# A minibinder against a Pseudonocardia ATP/GTP-binding protein

The binder covered one face of a target helix, the loop after it and a neighbouring strand, reaching proline-containing segments on either side. The target was an ATP/GTP-binding protein from Pseudonocardia, possibly just one domain of it, and the binder was a 66-residue minibinder with a helix and three strands.

Target sequence: MGAPPAGPAAAAAVPPAPAVLARRAVELLGLPRPAPQISIADRAYVGMPIWLWIAGGPANVGPVSATATAGTAQVTATARLTRTEWSMGPAGDVVRCSGPGTPWAGEPGPSPDCGYVYSERSLPGRTGGSGRWTVTVTAVWDVTWNGVSGGAPIAGTQVVQLASSRPVSVGELQVLVTGGDS

Starting binder: MIIEGNLPAPFDSKEEGEKYAKRLKKQLLELRKDNETLEISWKVSDIGDGKWSLKFTETITPHENN

A model of the two together, with the target as the first chain:
Amino acid sequence: MGAPPAGPAAAAAVPPAPAVLARRAVELLGLPRPAPQISIADRAYVGMPIWLWIAGGPANVGPVSATATAGTAQVTATARLTRTEWSMGPAGDVVRCSGPGTPWAGEPGPSPDCGYVYSERSLPGRTGGSGRWTVTVTAVWDVTWNGVSGGAPIAGTQVVQLASSRPVSVGELQVLVTGGDS
Amino acid sequence: MIIEGNLPAPFDSKEEGEKYAKRLKKQLLELRKDNETLEISWKVSDIGDGKWSLKFTETITPHENN
Repeated sequence: MGAPPAGPAAAAAVPPAPAVLARRAVELLGLPRPAPQISIADRAYVGMPIWLWIAGGPANVGPVSATATAGTAQVTATARLTRTEWSMGPAGDVVRCSGPGTPWAGEPGPSPDCGYVYSERSLPGRTGGSGRWTVTVTAVWDVTWNGVSGGAPIAGTQVVQLASSRPVSVGELQVLVTGGDS
Repeated sequence: MIIEGNLPAPFDSKEEGEKYAKRLKKQLLELRKDNETLEISWKVSDIGDGKWSLKFTETITPHENN
């Protein structure tokens, strides 16, 4: 069994840099913008507990993963939603929730994990003429990746933030008093 | 270069998986470099219990702009 020739071998395909493959794995996650949901039929009312959550199944709230493979190199990225942050419209009114929220199914009372109560109507003078607060939810994803490239392990983390908005009209309940003393 | 992606997040219908794949394709095409050709294909497969999976393939061909 002789020694191999000393001359150059035929050109080999160049594998992607590890950071490129990791970036592709993260991009393959295709993380969506959050779909904000609020427990209202038509409008919210001052003093009414409302539930906040983001819509969708596992692809929209996680966890999700994607694996990118190039030749013998492979990277798996996993994203986990760690919190949602809700700007409710009134100045300084930010709700920070440790998860996607609990979908409301008609339950009375406040949300078990992600809720808010308006104290101010959405008057046109407060809302730039629209009569609606702008509610903005930011989904905060922790992304990790792990893999092997050229026989060496690679790993990393990053945070991905994605936001969406919806309008909310907020009024006051009218109380009709019948038969009472004047 | 060929990059294969497997997305093990199950979908509740074939249509949901196809919609996800089309959005992902659009996102990846927006990120492609000017000196690359990016070809994309995918398959949405029935995996039982009313769930569907997505396999996504990118073929990236670097070249000089001409």

All structures were modelled, and each effect came from comparing predicted interfaces, with nothing measured. Every round was built on and judged against the template, meaning the best design up to that point.

## The binder's first strand

Round 1 substituted G to A at position 5, and predicted affinity rose. The glycine had only grazed target L28 and T67, whereas the alanine packed against L28, and binder P10 gained contact with target A59. The methyl group probably filled a small gap, and alanine may also have stiffened the strand. A5 entered the template.

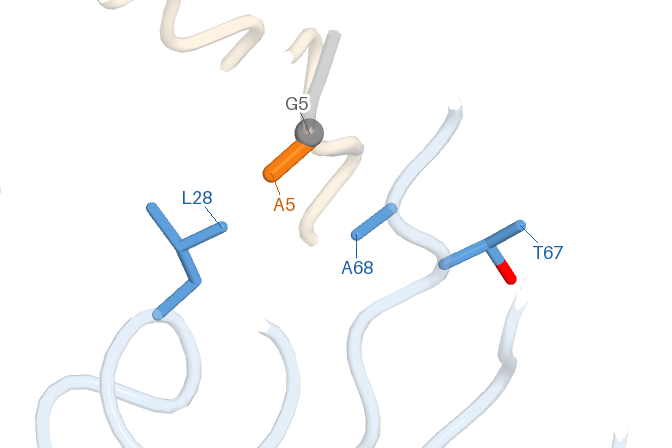
G to A at position 5 beside target L28, T67 and A68, with the old side chain gray, the new one orange and target residues blue. Dashes in these pictures mark polar contacts in a single prediction; the text goes by what most predictions agree on, which may be fewer bonds.

Round 2 combined E to K at position 4 with P to Y at position 8, and the design was predicted to bind better. Position 4 kept its backbone hydrogen bond to target T69. Y8 formed one to target S65, which the proline had hardly touched. Proline lacks an amide hydrogen, so replacing it may have extended the strand pairing, although neither substitution was tested alone. Binder M1, A5 and L7 gained packing, while I3 and P10 lost some and E58 lost its salt bridge to target R24. Both substitutions were kept.

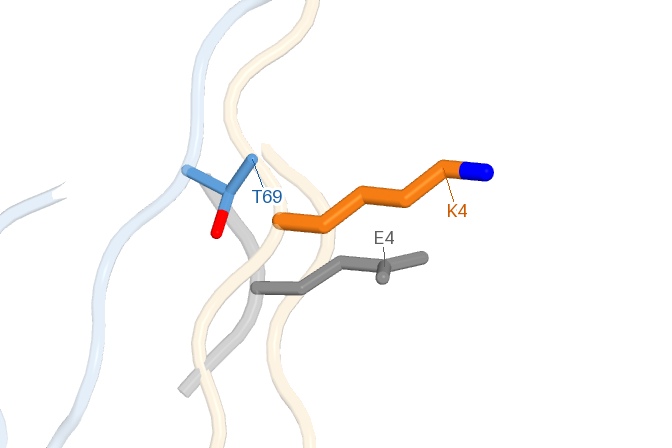
E to K at position 4, with target T69.

In round 3, K to R at position 4 and P to I at position 10 sharply reduced predicted binding. R4 preserved the backbone bond to target T69. P10 had packed on target P58 and made a backbone hydrogen bond with A59, but isoleucine only brushed them. Binder I3 and L31 also lost packing. Losing the proline's shape seemed the likelier cause, though the pairing left this uncertain.

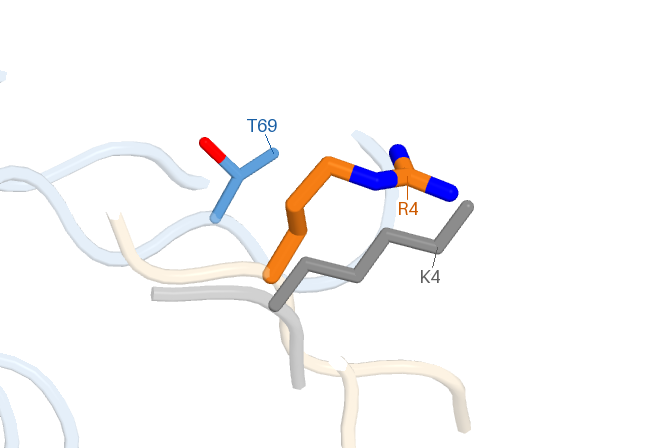
K to R at position 4, with target T69.

## Where the binder's helix and strand meet the target

With L to F at position 24 in round 4, predicted affinity fell steeply. The leucine, on the binder's helix, had packed against target L28, and the variant could not be placed on the target with confidence. A rigid aromatic ring was probably too bulky for this spot.

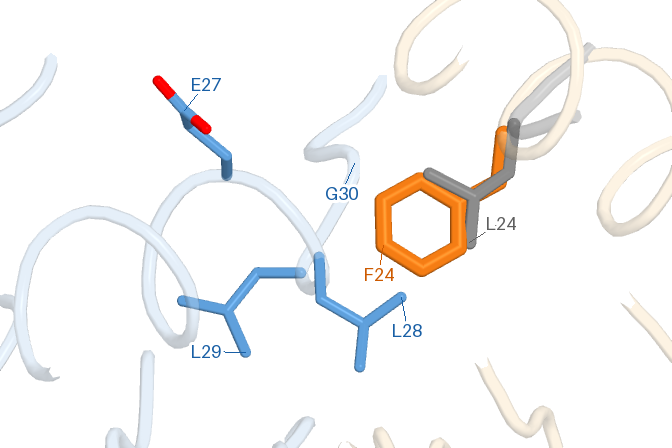
L to F at position 24, laid onto the earlier design's pose, with target E27, L28, L29 and G30.

Round 5 paired A to E at position 5 with R to L at position 23 and was predicted to bind far worse. Binder A5 had rested on target A68, while binder R23 had hydrogen-bonded to the backbone of target G30 and packed on P32. No reliable binding mode remained. Either a charge in a tight space or the loss of arginine's hydrogen bond could have been responsible.

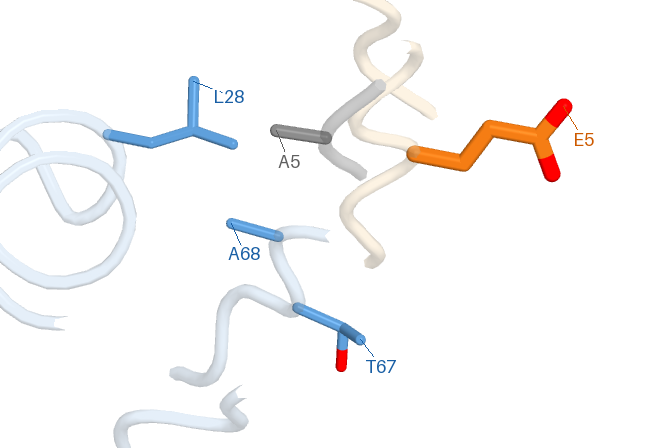
A to E at position 5, laid onto the earlier design's pose, with target L28, T67 and A68.

Predicted binding was essentially unchanged in round 6, which made Y to T at position 8 and Y to F at position 20. T8 lost the backbone bond to target S65. F20 still packed on target A59, but gave up the tyrosine's contact with P32 and its hydrogen bonds to the L29 and G30 backbone. Binder K33 also moved away from the like charge of target R24. The lost bonds were apparently dispensable or offset, and the template stayed as it was.

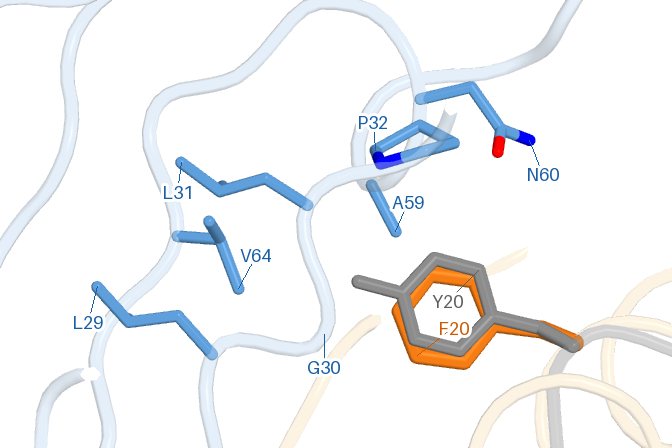
Y to F at position 20, with target L29, G30, P32 and A59 among the residues drawn.

## The binder's sheet

Round 7 introduced E to A at position 36 and E to R at position 58, a combination expected to reduce affinity. Binder E36 had formed a salt bridge with target R24, and alanine made no lasting contact. Position 58 went from grazing target L28 to a salt bridge with target E27. The new ion pair evidently did not compensate, perhaps because the sheet had become more positive near R24.

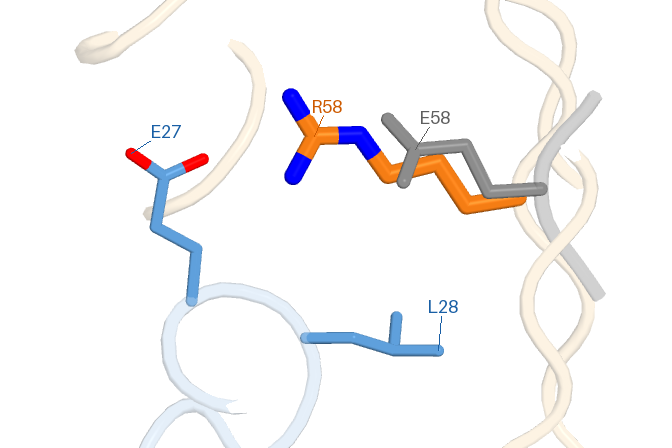
E to R at position 58, with target E27 and L28.

Predicted affinity also fell in round 8, after I to L at position 3 and L to I at position 7. Binder I3 had packed on target P16 and L21, and L7 on target L28, L29 and A66. L3 instead made a backbone bond to T69, and I7 had no stable contact. Binder K4 lost its bond to T69, A5 exchanged packing on A68 for a backbone bond to T67, and M1 left P15. These isomers differ only in branching, yet together they appeared to shift the strand.

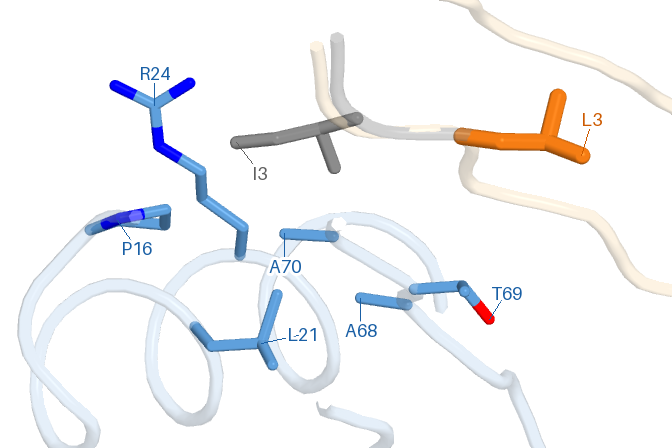
I to L at position 3, with target P16, L21 and T69 among the residues drawn.

## The binder's helix and the adjacent strand

Round 9, Q to R at position 27, left predicted binding about the same. The glutamine had only skimmed target G30, and the arginine found no consistent partner. Binder L31 lost its packing on target E27, apparently at little cost. The substitution was not kept.

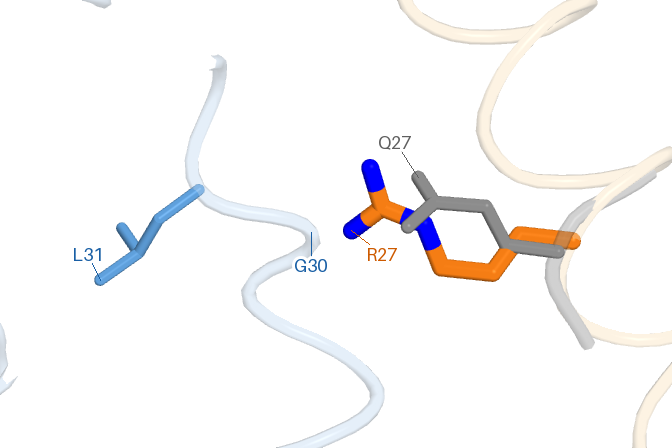
Q to R at position 27, with target G30 and L31.

In round 10, N to H at position 6 together with L to Q at position 28 improved predicted binding. H6 retained the backbone bond to target T67 and added packing on it. The binder's leucine had scarcely reached target E27 and L28, whereas Q28 hydrogen-bonded to the E27 backbone and packed on L28. Glutamine plausibly suited this site because carbonyls near a helix end often lack partners. Binder E58 gained packing on target L28, and Y20 lost its bond to G30. Both substitutions joined the template, their separate contributions unknown.

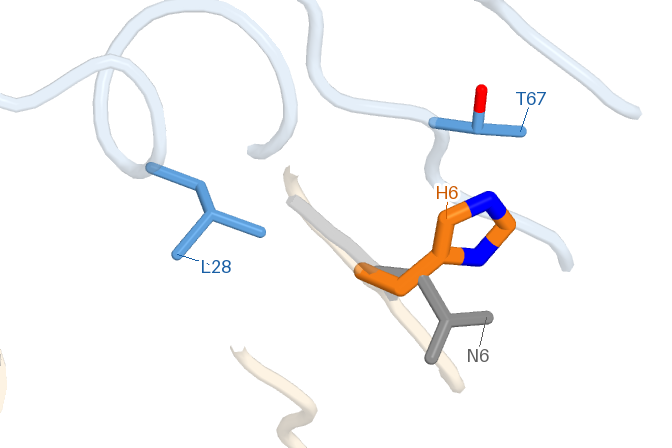
N to H at position 6, with target L28 and T67.

Round 11 tried Q to R at position 27 on this new template, and it was predicted to bind worse. Like the glutamine, R27 packed on target G30, but it also bonded to the backbone of target E27. Binder Q28 lost its own bond to that backbone, and binder L31 lost its packing on E27. Arginine probably competed with Q28, which would explain why it had been tolerated before Q28 was present.

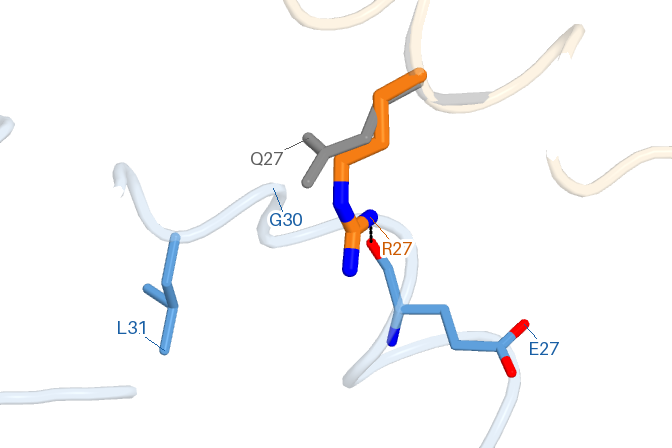
Q to R at position 27, with target E27, G30 and L31.

Predicted binding was greatly reduced by R to F at position 23 in round 12. The binder's arginine had bonded to the target G30 backbone and lain against P32, and phenylalanine held neither contact. Along with the leucine in round 5, this suggested that the site needed a long hydrogen-bond donor.

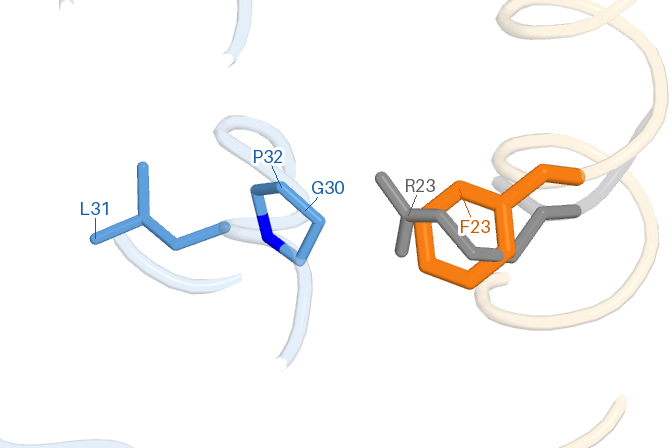
R to F at position 23, with target G30, L31 and P32.

## The binder's outer contacts and the paired strand

Round 13 made I to V at position 60, with no clear change in predicted affinity. Both side chains packed on target R24, so isoleucine's extra carbon seemed to add little. The template retained I60.

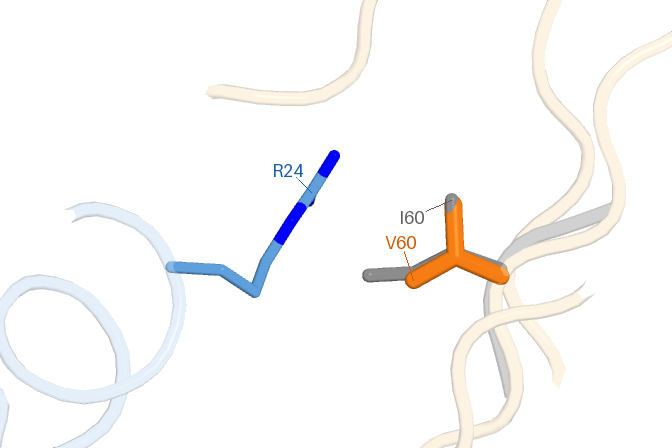
I to V at position 60, with target R24.

M to G at position 1, in round 14, likewise left predicted binding unchanged. Methionine had packed on target P15, P16 and A70, while glycine made a backbone bond to V14. The new bond may have balanced the loss, or the flexible terminus may have contributed little. M1 stayed.

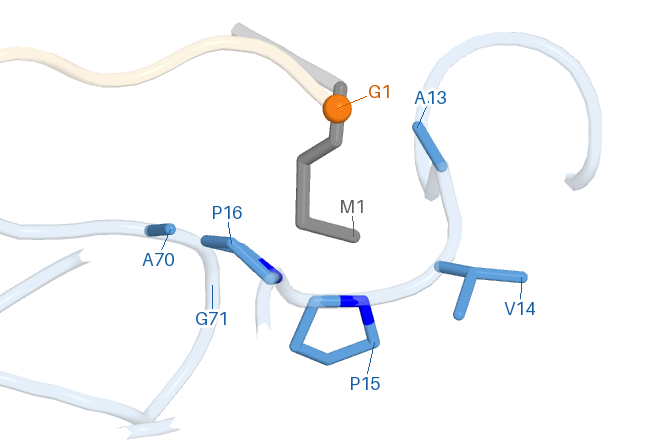
M to G at position 1, with target V14, P15, P16 and A70 among the residues drawn.

The L to Y substitution at position 7 in round 15 was expected to reduce affinity. Tyrosine kept the leucine's contacts with target L28, L29 and A66 and added V64, so the contacts alone did not explain the result. Given the isoleucine in round 8, this nonpolar patch may have suited leucine's particular shape.

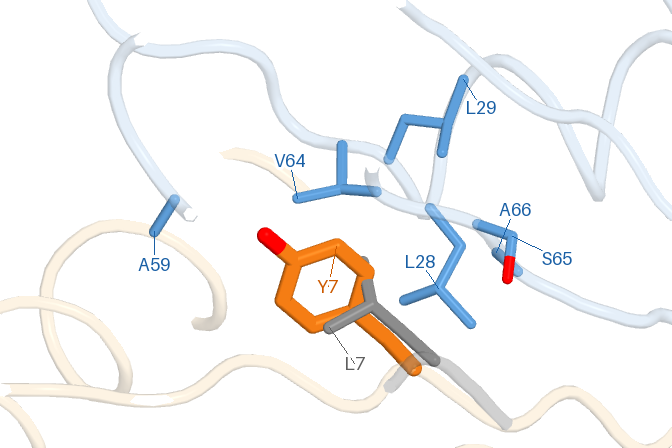
L to Y at position 7, with target L28, L29, V64 and A66 among the residues drawn.

Predicted affinity rose in round 16 with A to L at position 9 and S to T at position 41. Alanine had barely reached target A59 and V64, whereas leucine packed on both and on P58. Binder Y20 also regained its bond to target G30. Neither residue at position 41 touched the target consistently, so filling the hydrophobic patch was the likelier cause, though an effect of T41 on the fold remained possible. Both were carried forward.

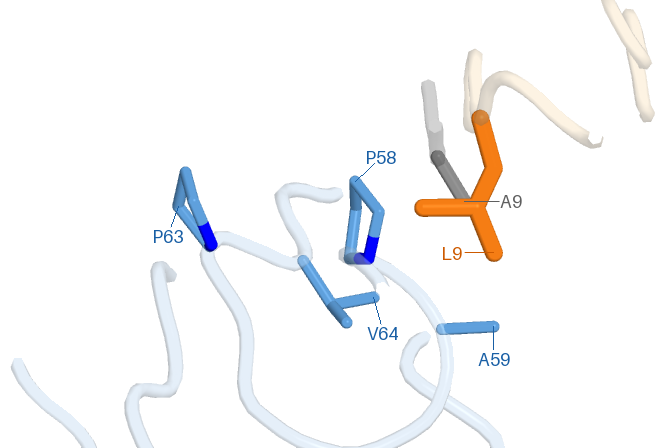
A to L at position 9, with target P58, A59, P63 and V64.

Round 17 combined A to K at position 5 with L to V at position 38, and the variant was predicted to bind much worse. Binder A5 had packed on target A68, L38 had made no regular target contact, and the variant's placement was unreliable. As with glutamate in round 5, a long charged residue may not have fitted at position 5, but V38 could also have disturbed the binder's core.

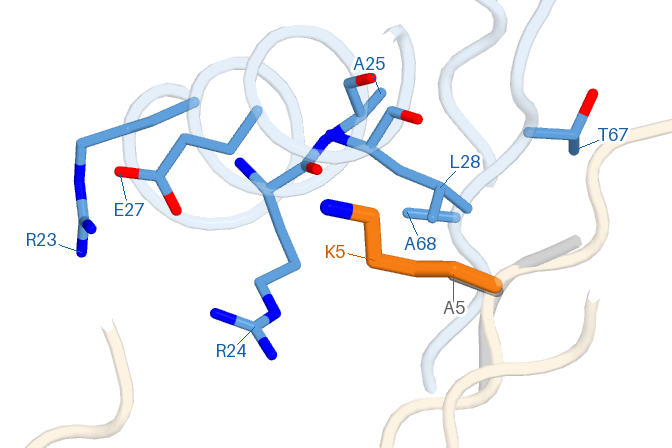
A to K at position 5, laid onto the earlier design's pose, with target L28, T67 and A68 among the residues drawn.

## What the target wants from a binder

The best design came from round 16 and carried K4, A5, H6, Y8, L9, Q28 and T41. Its interface was modelled with confidence, and it was predicted to bind far better than the start.

Final binder: MIIKAHLYLPFDSKEEGEKYAKRLKKQQLELRKDNETLEITWKVSDIGDGKWSLKFTETITPHENN

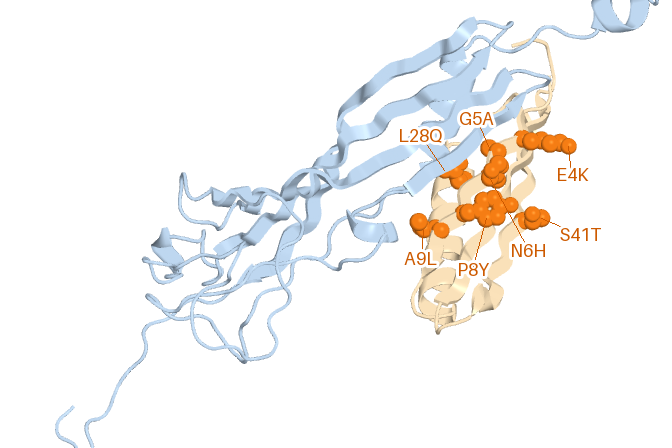
The final complex, with the target pale blue, the binder pale orange and side chains that differ from the start as orange spheres.

The predictions favored a first strand paired with target T67 and T69 through the backbone at binder positions 6 and 4. Along it, they favored a small alanine at position 5, leucine at 7 against target L28 and L29, and probably isoleucine at 3, leucine at 9 and proline at 10, the latter two beside target P58.

On the binder's helix, they favored leucine at position 24 against target L28, flanked by donors to the target backbone: arginine at 23 for G30 and, less certainly, glutamine at 28 for E27. Positions 1 and 60 tolerated smaller residues, and 8 and 20 tolerated a joint change.

The predictions argued against aromatic rings at binder positions 7, 23 and 24, and against arginine at 27 beside Q28. Long charged residues at position 5 and the joint removal of the acids at 36 and 58 also looked unfavorable, although that evidence came only from paired substitutions.